Scientist: What is the target?

Colleague: It is thiosulfate sulfurtransferase like domain containing 1, from placental mammals.

Scientist: The target sequence is: MAGGPFAPSSASTVSLPELRSLLTSGRARLFDVRSREEAAAGTIPGAVNIPVSELESALQMEPAAFQALYRAEKPKQEDENLVFFCQMGKRGFQATQLARRLGYTGARNYAGAYKEWFEKEG

The starting minibinder, 94 residues long, is: MRRRQIERLLRRFRRILDRNEGLERRMAEWVLDNGIEVPVPPDEENSEVGDLVFNFILLAVIQRHGSPEVRARFAGPYREIRALYEELERIRRQ

The two are predicted to dock like this:
Amino acid sequence: MAGGPFAPSSASTVSLPELRSLLTSGRARLFDVRSREEAAAGTIPGAVNIPVSELESALQMEPAAFQALYRAEKPKQEDENLVFFCQMGKRGFQATQLARRLGYTGARNYAGAYKEWFEKEG
Amino acid sequence: MRRRQIERLLRRFRRILDRNEGLERRMAEWVLDNGIEVPVPPDEENSEVGDLVFNFILLAVIQRHGSPEVRARFAGPYREIRALYEELERIRRQ
């Protein structure tokens, strides 16, 4: 039944086909929560790197400070398709759980992670 | 010696994931959708060991909180991953 009063338009996870679609359409913001060293060695195009250890502080800081530090606009709590990923899946899950706890209900986990992206898109 | 045991255990882990396509995504999705707060274990020296432990934690959470139908859906992978986790703990205590 399409078009019900509430259509859960996005699950809490993102598959690779959906990630491709979101990137092509420009409808997602992608956050690489791996270390800076990991991200420097290669990341998903367009991703902003915020190591998971910094994420809580990053989401609570002033938008201007976020911009200065990460060179990207701080996401708003109501934003959809805030996609977090890491190398293998754990840190991406951690980041998603944390962001949702902080009120970012549009946070989603790319559980296939950079390992899957690299194998299939690299 | 202990390193070789861990390597064999991790090969078994990878085979379980290969036989269960999308398992990690389905586990994560169920737990996140149900709003269950899961403590993330400390980092491991071997990151893949950390992934095994984390997979076990998620499956255990699903068994604890899921309906009988949900528990049945994940029961096979849970049994296999639990066995690996228990073996890991035995190896660590040698």
């Amino acid at each position: 039944m399409a078009g019900g009063p509430f259509a859960p338009s996005s699950a809490s996870t993102v598959s690779l086909p959906e990630l491709r679609s979101l990137l092509t359409s420009g409808r997602a913001r992608l956050f690489d929560v791996r270390s800076r060293e990991e991200a420097a060695a290669g990341t998903i195009p367009g991703a902003v790197n915020i190591p998971v250890s910094e994420l809580e502080s990053a989401l609570q800081m002033e938008p201007a400070a976020f911009q200065a530090l990460y060179r990207a606009e701080k996401p708003k709590q109501e934003d959809e398709n805030l996609v977090f990923f890491c190398q293998m899946g754990k840190r991406g899950f951690q980041a998603t759980q944390l962001a949702r706890r902080l009120g970012y209900t549009g946070a989603r986990n790319y559980a296939g992670a950079y390992k899957e992206w690299f194998e299939k898109e690299g | 010696m202990r390193r070789r045991q861990i390597e064999r255990l991790l090969r078994r882990f990878r085979r379980i994931l290969d036989r269960n396509e999308g398992l990690e995504r389905r586990m994560a999705e169920w737990v996140l959708d149900n709003g269950i707060e899961v403590p993330v274990p400390p980092d491991e020296e071997n990151s893949e060991v950390g992934d095994l432990v984390f997979n076990f934690i998620l499956l255990a959470v699903i068994q604890r909180h899921g309906s009988p139908e949900v528990r049945a859906r994940f029961a096979g992978p849970y049994r296999e991953i639990r066995a690996l986790y228990e073996e890991l703990e035995r190896i660590r205590r040698q």

Where do they meet?

Colleague: The site includes a helical stretch of the target bearing K90, R91, F93, Q94, T96, Q97, R100 and R101, with loop residues S12 to S15, Q87 to G89 and A111 nearby. All the structures and outcomes here are computational predictions of the interface, not measurements.

Scientist: What does R25L+F54W do, in the binder's second and third helices?

Colleague: The pair is predicted to be damaging. R25 lies against the target's T13, S15 and A111, whereas leucine only grazes T13 and A111. W54 still meets target K90 and F93, but the binder shifts, and its P41 and D43 lose their bonds to K90 while its D51 gains a salt bridge there. Neither change can be blamed alone.

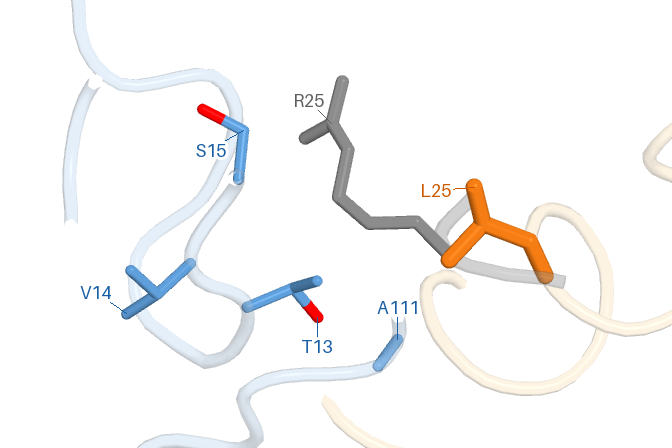
R25L is shown near T13, S15 and A111, with the old side chain gray, the new one orange and target residues blue. Each close-up shows one of several predicted models, with close polar atoms joined by dashes; a bond that most other predictions lack is treated as absent in the text.

Scientist: And L32M, in the second helix?

Colleague: Compared with the start, it is predicted to be deleterious. L32 nestles among target S12, F93, T96 and Q97. Methionine misses Q97, and the binder's E29, V31 and E37 lose contacts too. A flexible, unbranched chain may fill this space less snugly.

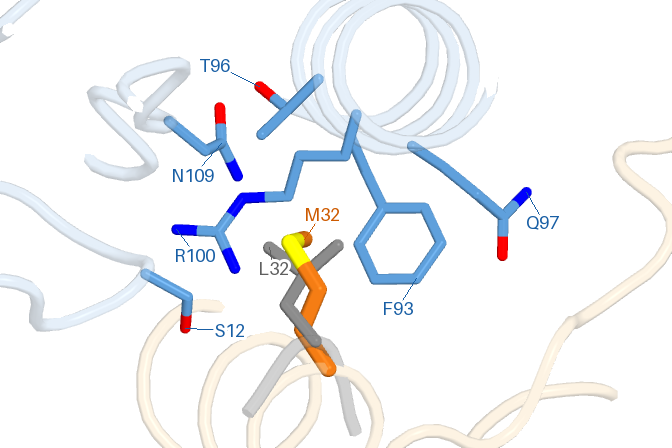
L32M is shown with target S12, F93, T96 and Q97.

Scientist: What about L32T+D43Y, which includes a loop position?

Colleague: That variant is predicted to be severely damaging. Threonine reaches only target S12, and tyrosine gives up D43's salt bridge to target K90 without finding a stable partner. Lost hydrophobic packing and lost charge pairing could both contribute.

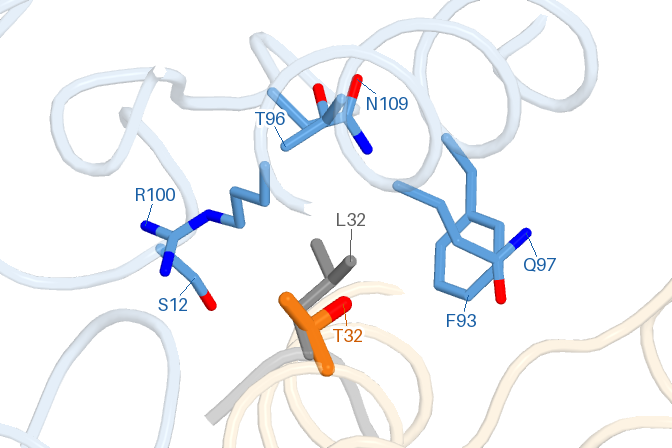
L32T appears beside target S12, F93, T96 and Q97.

Scientist: How does L32I fare?

Colleague: It is predicted to be deleterious. Isoleucine trades target Q97 for R100, while the binder's E37 loses its hold on target Q97 and R101. Isoleucine matches leucine in size but branches nearer the backbone, so shape seems to matter as well as hydrophobicity.

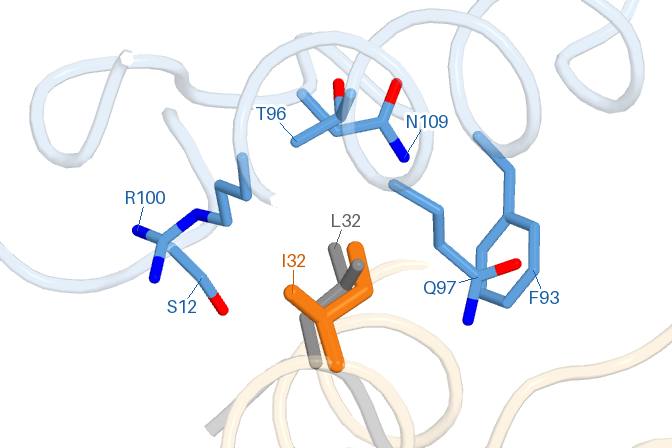
L32I is drawn among target S12, F93, T96, Q97 and R100.

Scientist: What happens with D51N, in the third helix?

Colleague: This change is predicted to be beneficial, and the variant becomes the running best. Both side chains rest against target M88, and binder V40 loses touch with target Q94, so the contacts don't explain the gain. Perhaps an uncharged amide is easier to bury beside methionine than a carboxylate.

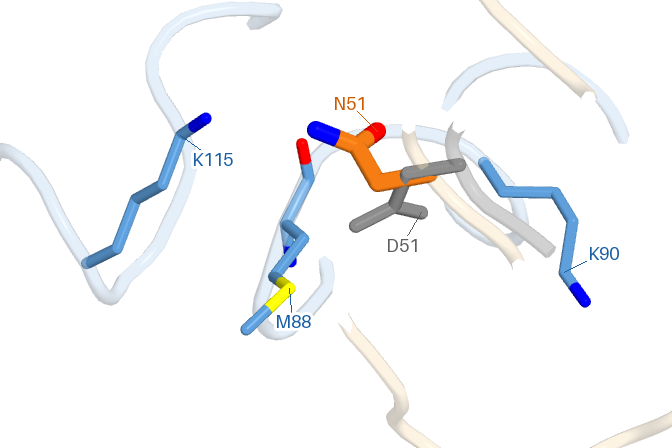
D51N is shown with target M88, K90 and K115.

Scientist: With N51 in place, what does E29D do in the second helix?

Colleague: It is predicted to be strongly deleterious. Aspartate keeps glutamate's packing and hydrogen bond with target T13, but the backbone hydrogen bond with target S12 disappears. Being one carbon shorter, it may need a less favorable fit against that loop to reach it.

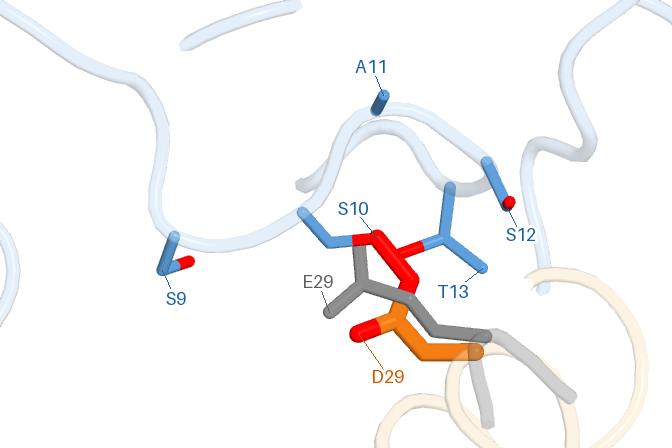
E29D appears alongside target A11, S12 and T13.

Scientist: And S47E, in the third helix?

Colleague: Glutamate there is predicted to be advantageous, so it joins N51 in the running best. Serine hardly reaches target M88. The longer side chain lies along target Q87 and M88 and forms a salt bridge with R91. Attraction to that arginine plausibly outweighs repulsion from the target's nearby E38.

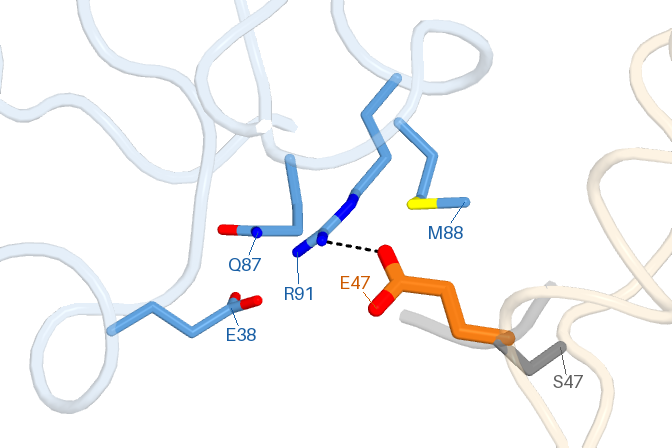
S47E is drawn with target E38, Q87, M88 and R91.

Scientist: What does E29Q do?

Colleague: It is predicted to be neutral and is not carried forward. Glutamine reproduces glutamate's contacts with target S12 and T13, though binder R25 slips off target A111. This suggests that length and hydrogen bonding matter more than charge at position 29.

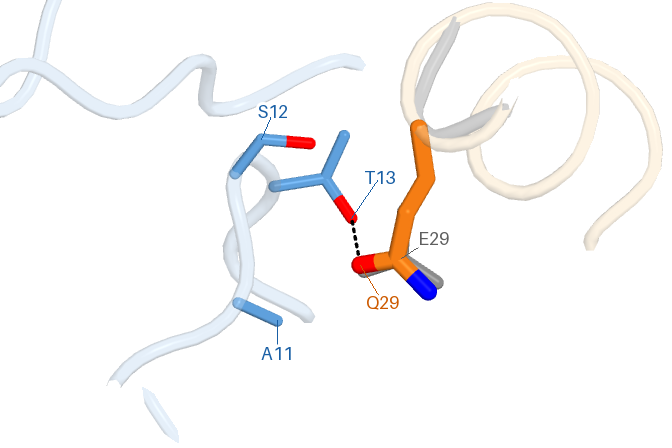
E29Q is shown beside target A11, S12 and T13.

Scientist: How about R25Q, one helical turn away?

Colleague: The change is predicted to be tolerated, with no gain, so R25 stays. Glutamine remains against target T13 and S15, loses A111 and adds a hydrogen bond to T13. The new bond may offset the lost packing.

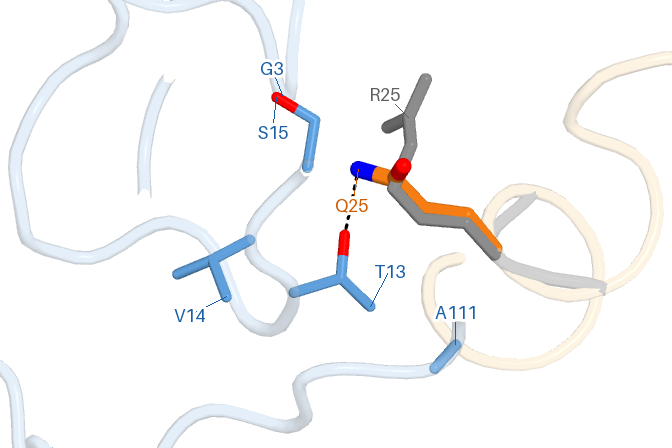
R25Q appears with target T13, V14, S15 and A111.

Scientist: And I36L, in the loop after the second helix?

Colleague: This swap is predicted to be neutral, and the running best stands. Either side chain only brushes target Q97, so the different branching probably has little to act on.

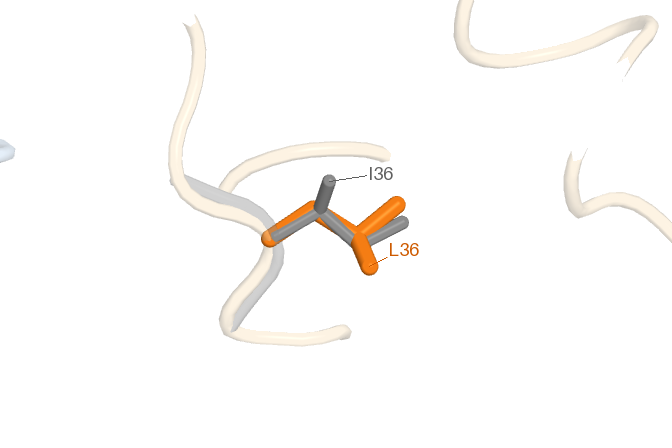
I36L is shown with no target residue near enough to draw.

Scientist: What does E29D do now that the binder carries E47?

Colleague: It is predicted to be damaging, though less severely than before. Aspartate now hydrogen bonds to the backbone of target S12 and T13. Binder L32 and D33 gain backbone hydrogen bonds with target R100 and S12, respectively, but L32 parts from target Q97. The added bonds apparently fail to make up for the altered fit.

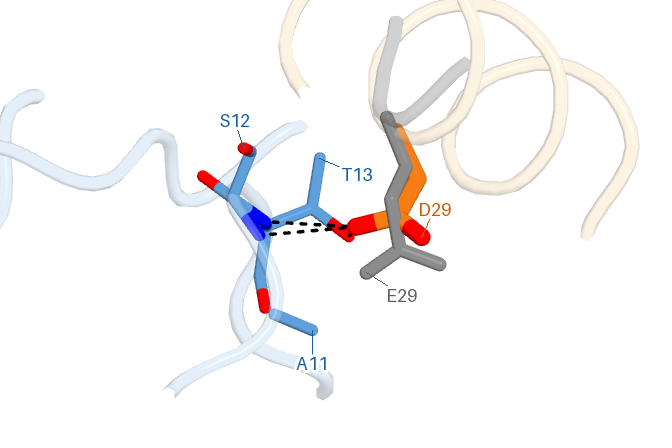
E29D is drawn next to target A11, S12 and T13.

Scientist: What about L32S?

Colleague: Serine is predicted to be highly deleterious. Where leucine fills the space between target S12, F93, T96 and Q97, serine merely skims S12 and F93, and binder V31 also loses F93. A small polar group probably leaves that aromatic ring poorly covered.

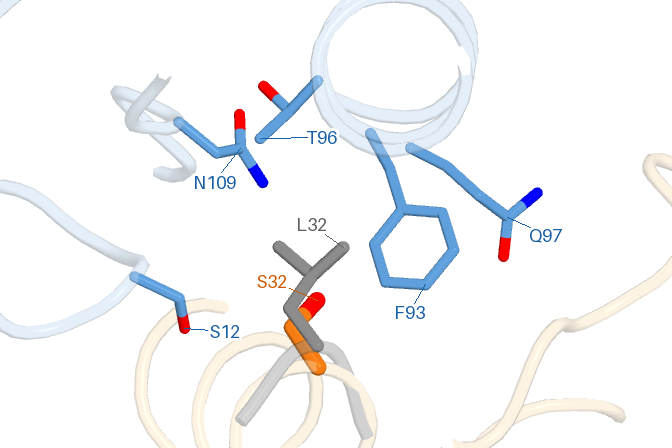
L32S is shown among target S12, F93, T96 and Q97.

Scientist: How does E47D compare with the running best?

Colleague: It is predicted to be tolerated, though E47 is kept. Aspartate loses the packing against target Q87 and M88 and the salt bridge to R91, while remaining near E38. The contacts don't explain why that costs so little. The advantage over serine may owe more to negative charge in this area than to a particular salt bridge.

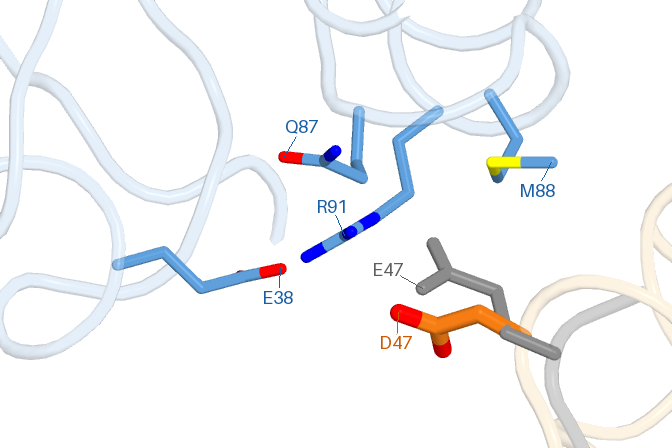
E47D appears with target E38, Q87, M88 and R91.

Scientist: And P42D, in the loop before the third helix?

Colleague: That is predicted to be neutral, and proline stays. Its backbone hydrogen bond with target K90 gives way to a glancing contact, and binder P41's packing and D43's salt bridge with K90 go too. General attraction between the new aspartate and the lysine might compensate, but that is uncertain.

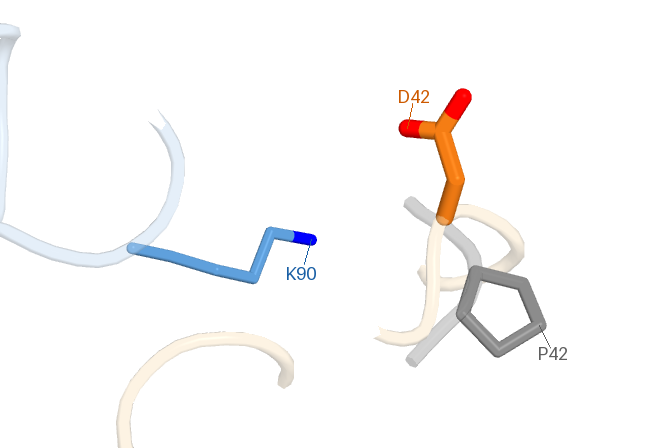
P42D is drawn beside target K90.

Scientist: What comes of E24Q+V40L, in the second helix and the following loop?

Colleague: Together they are predicted to be beneficial, and both enter the running best. Position 24 exchanges a salt bridge with target K115 for hydrogen bonds to the backbone of target M88 and A111. Unlike a carboxylate, its amide can donate such bonds. L40 keeps valine's contacts with target K90 and Q94 and extends to F93. Either change, or both, could account for the gain.

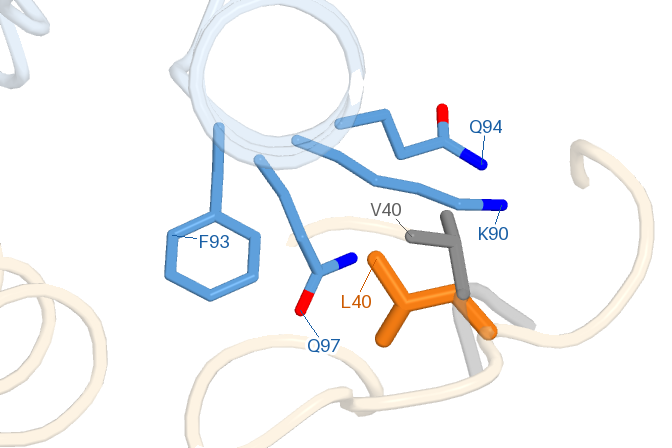
V40L is shown with target K90, F93, Q94 and Q97.

Scientist: And E37H, in that same loop?

Colleague: Histidine is predicted to be tolerated but is not adopted. Glutamate leans on target Q97 and forms a salt bridge with R101, while histidine makes only faint contact with either. That charge pair seems to contribute little.

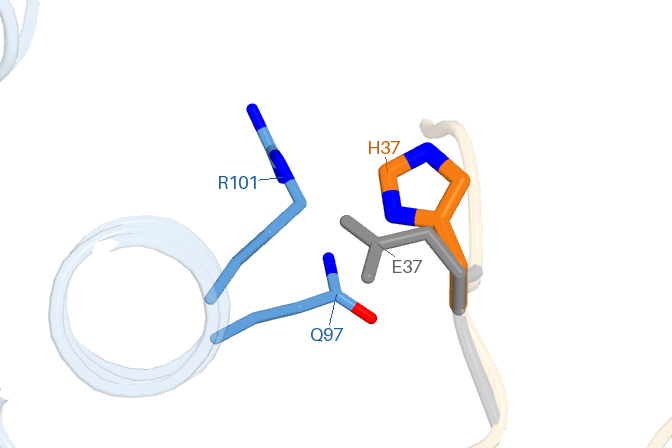
E37H appears next to target Q97 and R101.

Scientist: Which design is best overall?

Colleague: It is the one carrying E24Q+V40L+S47E+D51N. The combination is predicted to be strongly advantageous over the start, and its interface is modelled with confidence.

Its sequence is: MRRRQIERLLRRFRRILDRNEGLQRRMAEWVLDNGIEVPLPPDEENEEVGNLVFNFILLAVIQRHGSPEVRARFAGPYREIRALYEELERIRRQ

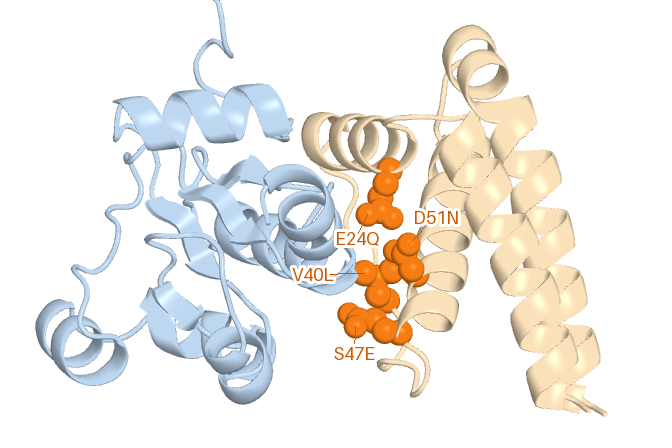
The whole final complex shows the target in pale blue and the binder in pale orange, with side chains that differ from the start as orange spheres.

Scientist: So what does this target want from a binder?

Colleague: The predictions favor hydrophobic cover for target F93, supplied by the binder's A28, V31, L32, V38, L40, F54 and L58. The clearest preference is for leucine at 32. Around that core, they favor glutamate or glutamine at binder position 29 to reach target S12 and T13, an acidic residue at 47 near target R91, and asparagine over aspartate at 51 beside target M88. Binder Q24 and L40 are supported only as a pair. Binder positions 25, 36, 37 and 42 each accept the single change tried there.

The predictions argue against shrinking or reshaping the binder's L32, shortening E29 to aspartate, and combining R25L with F54W.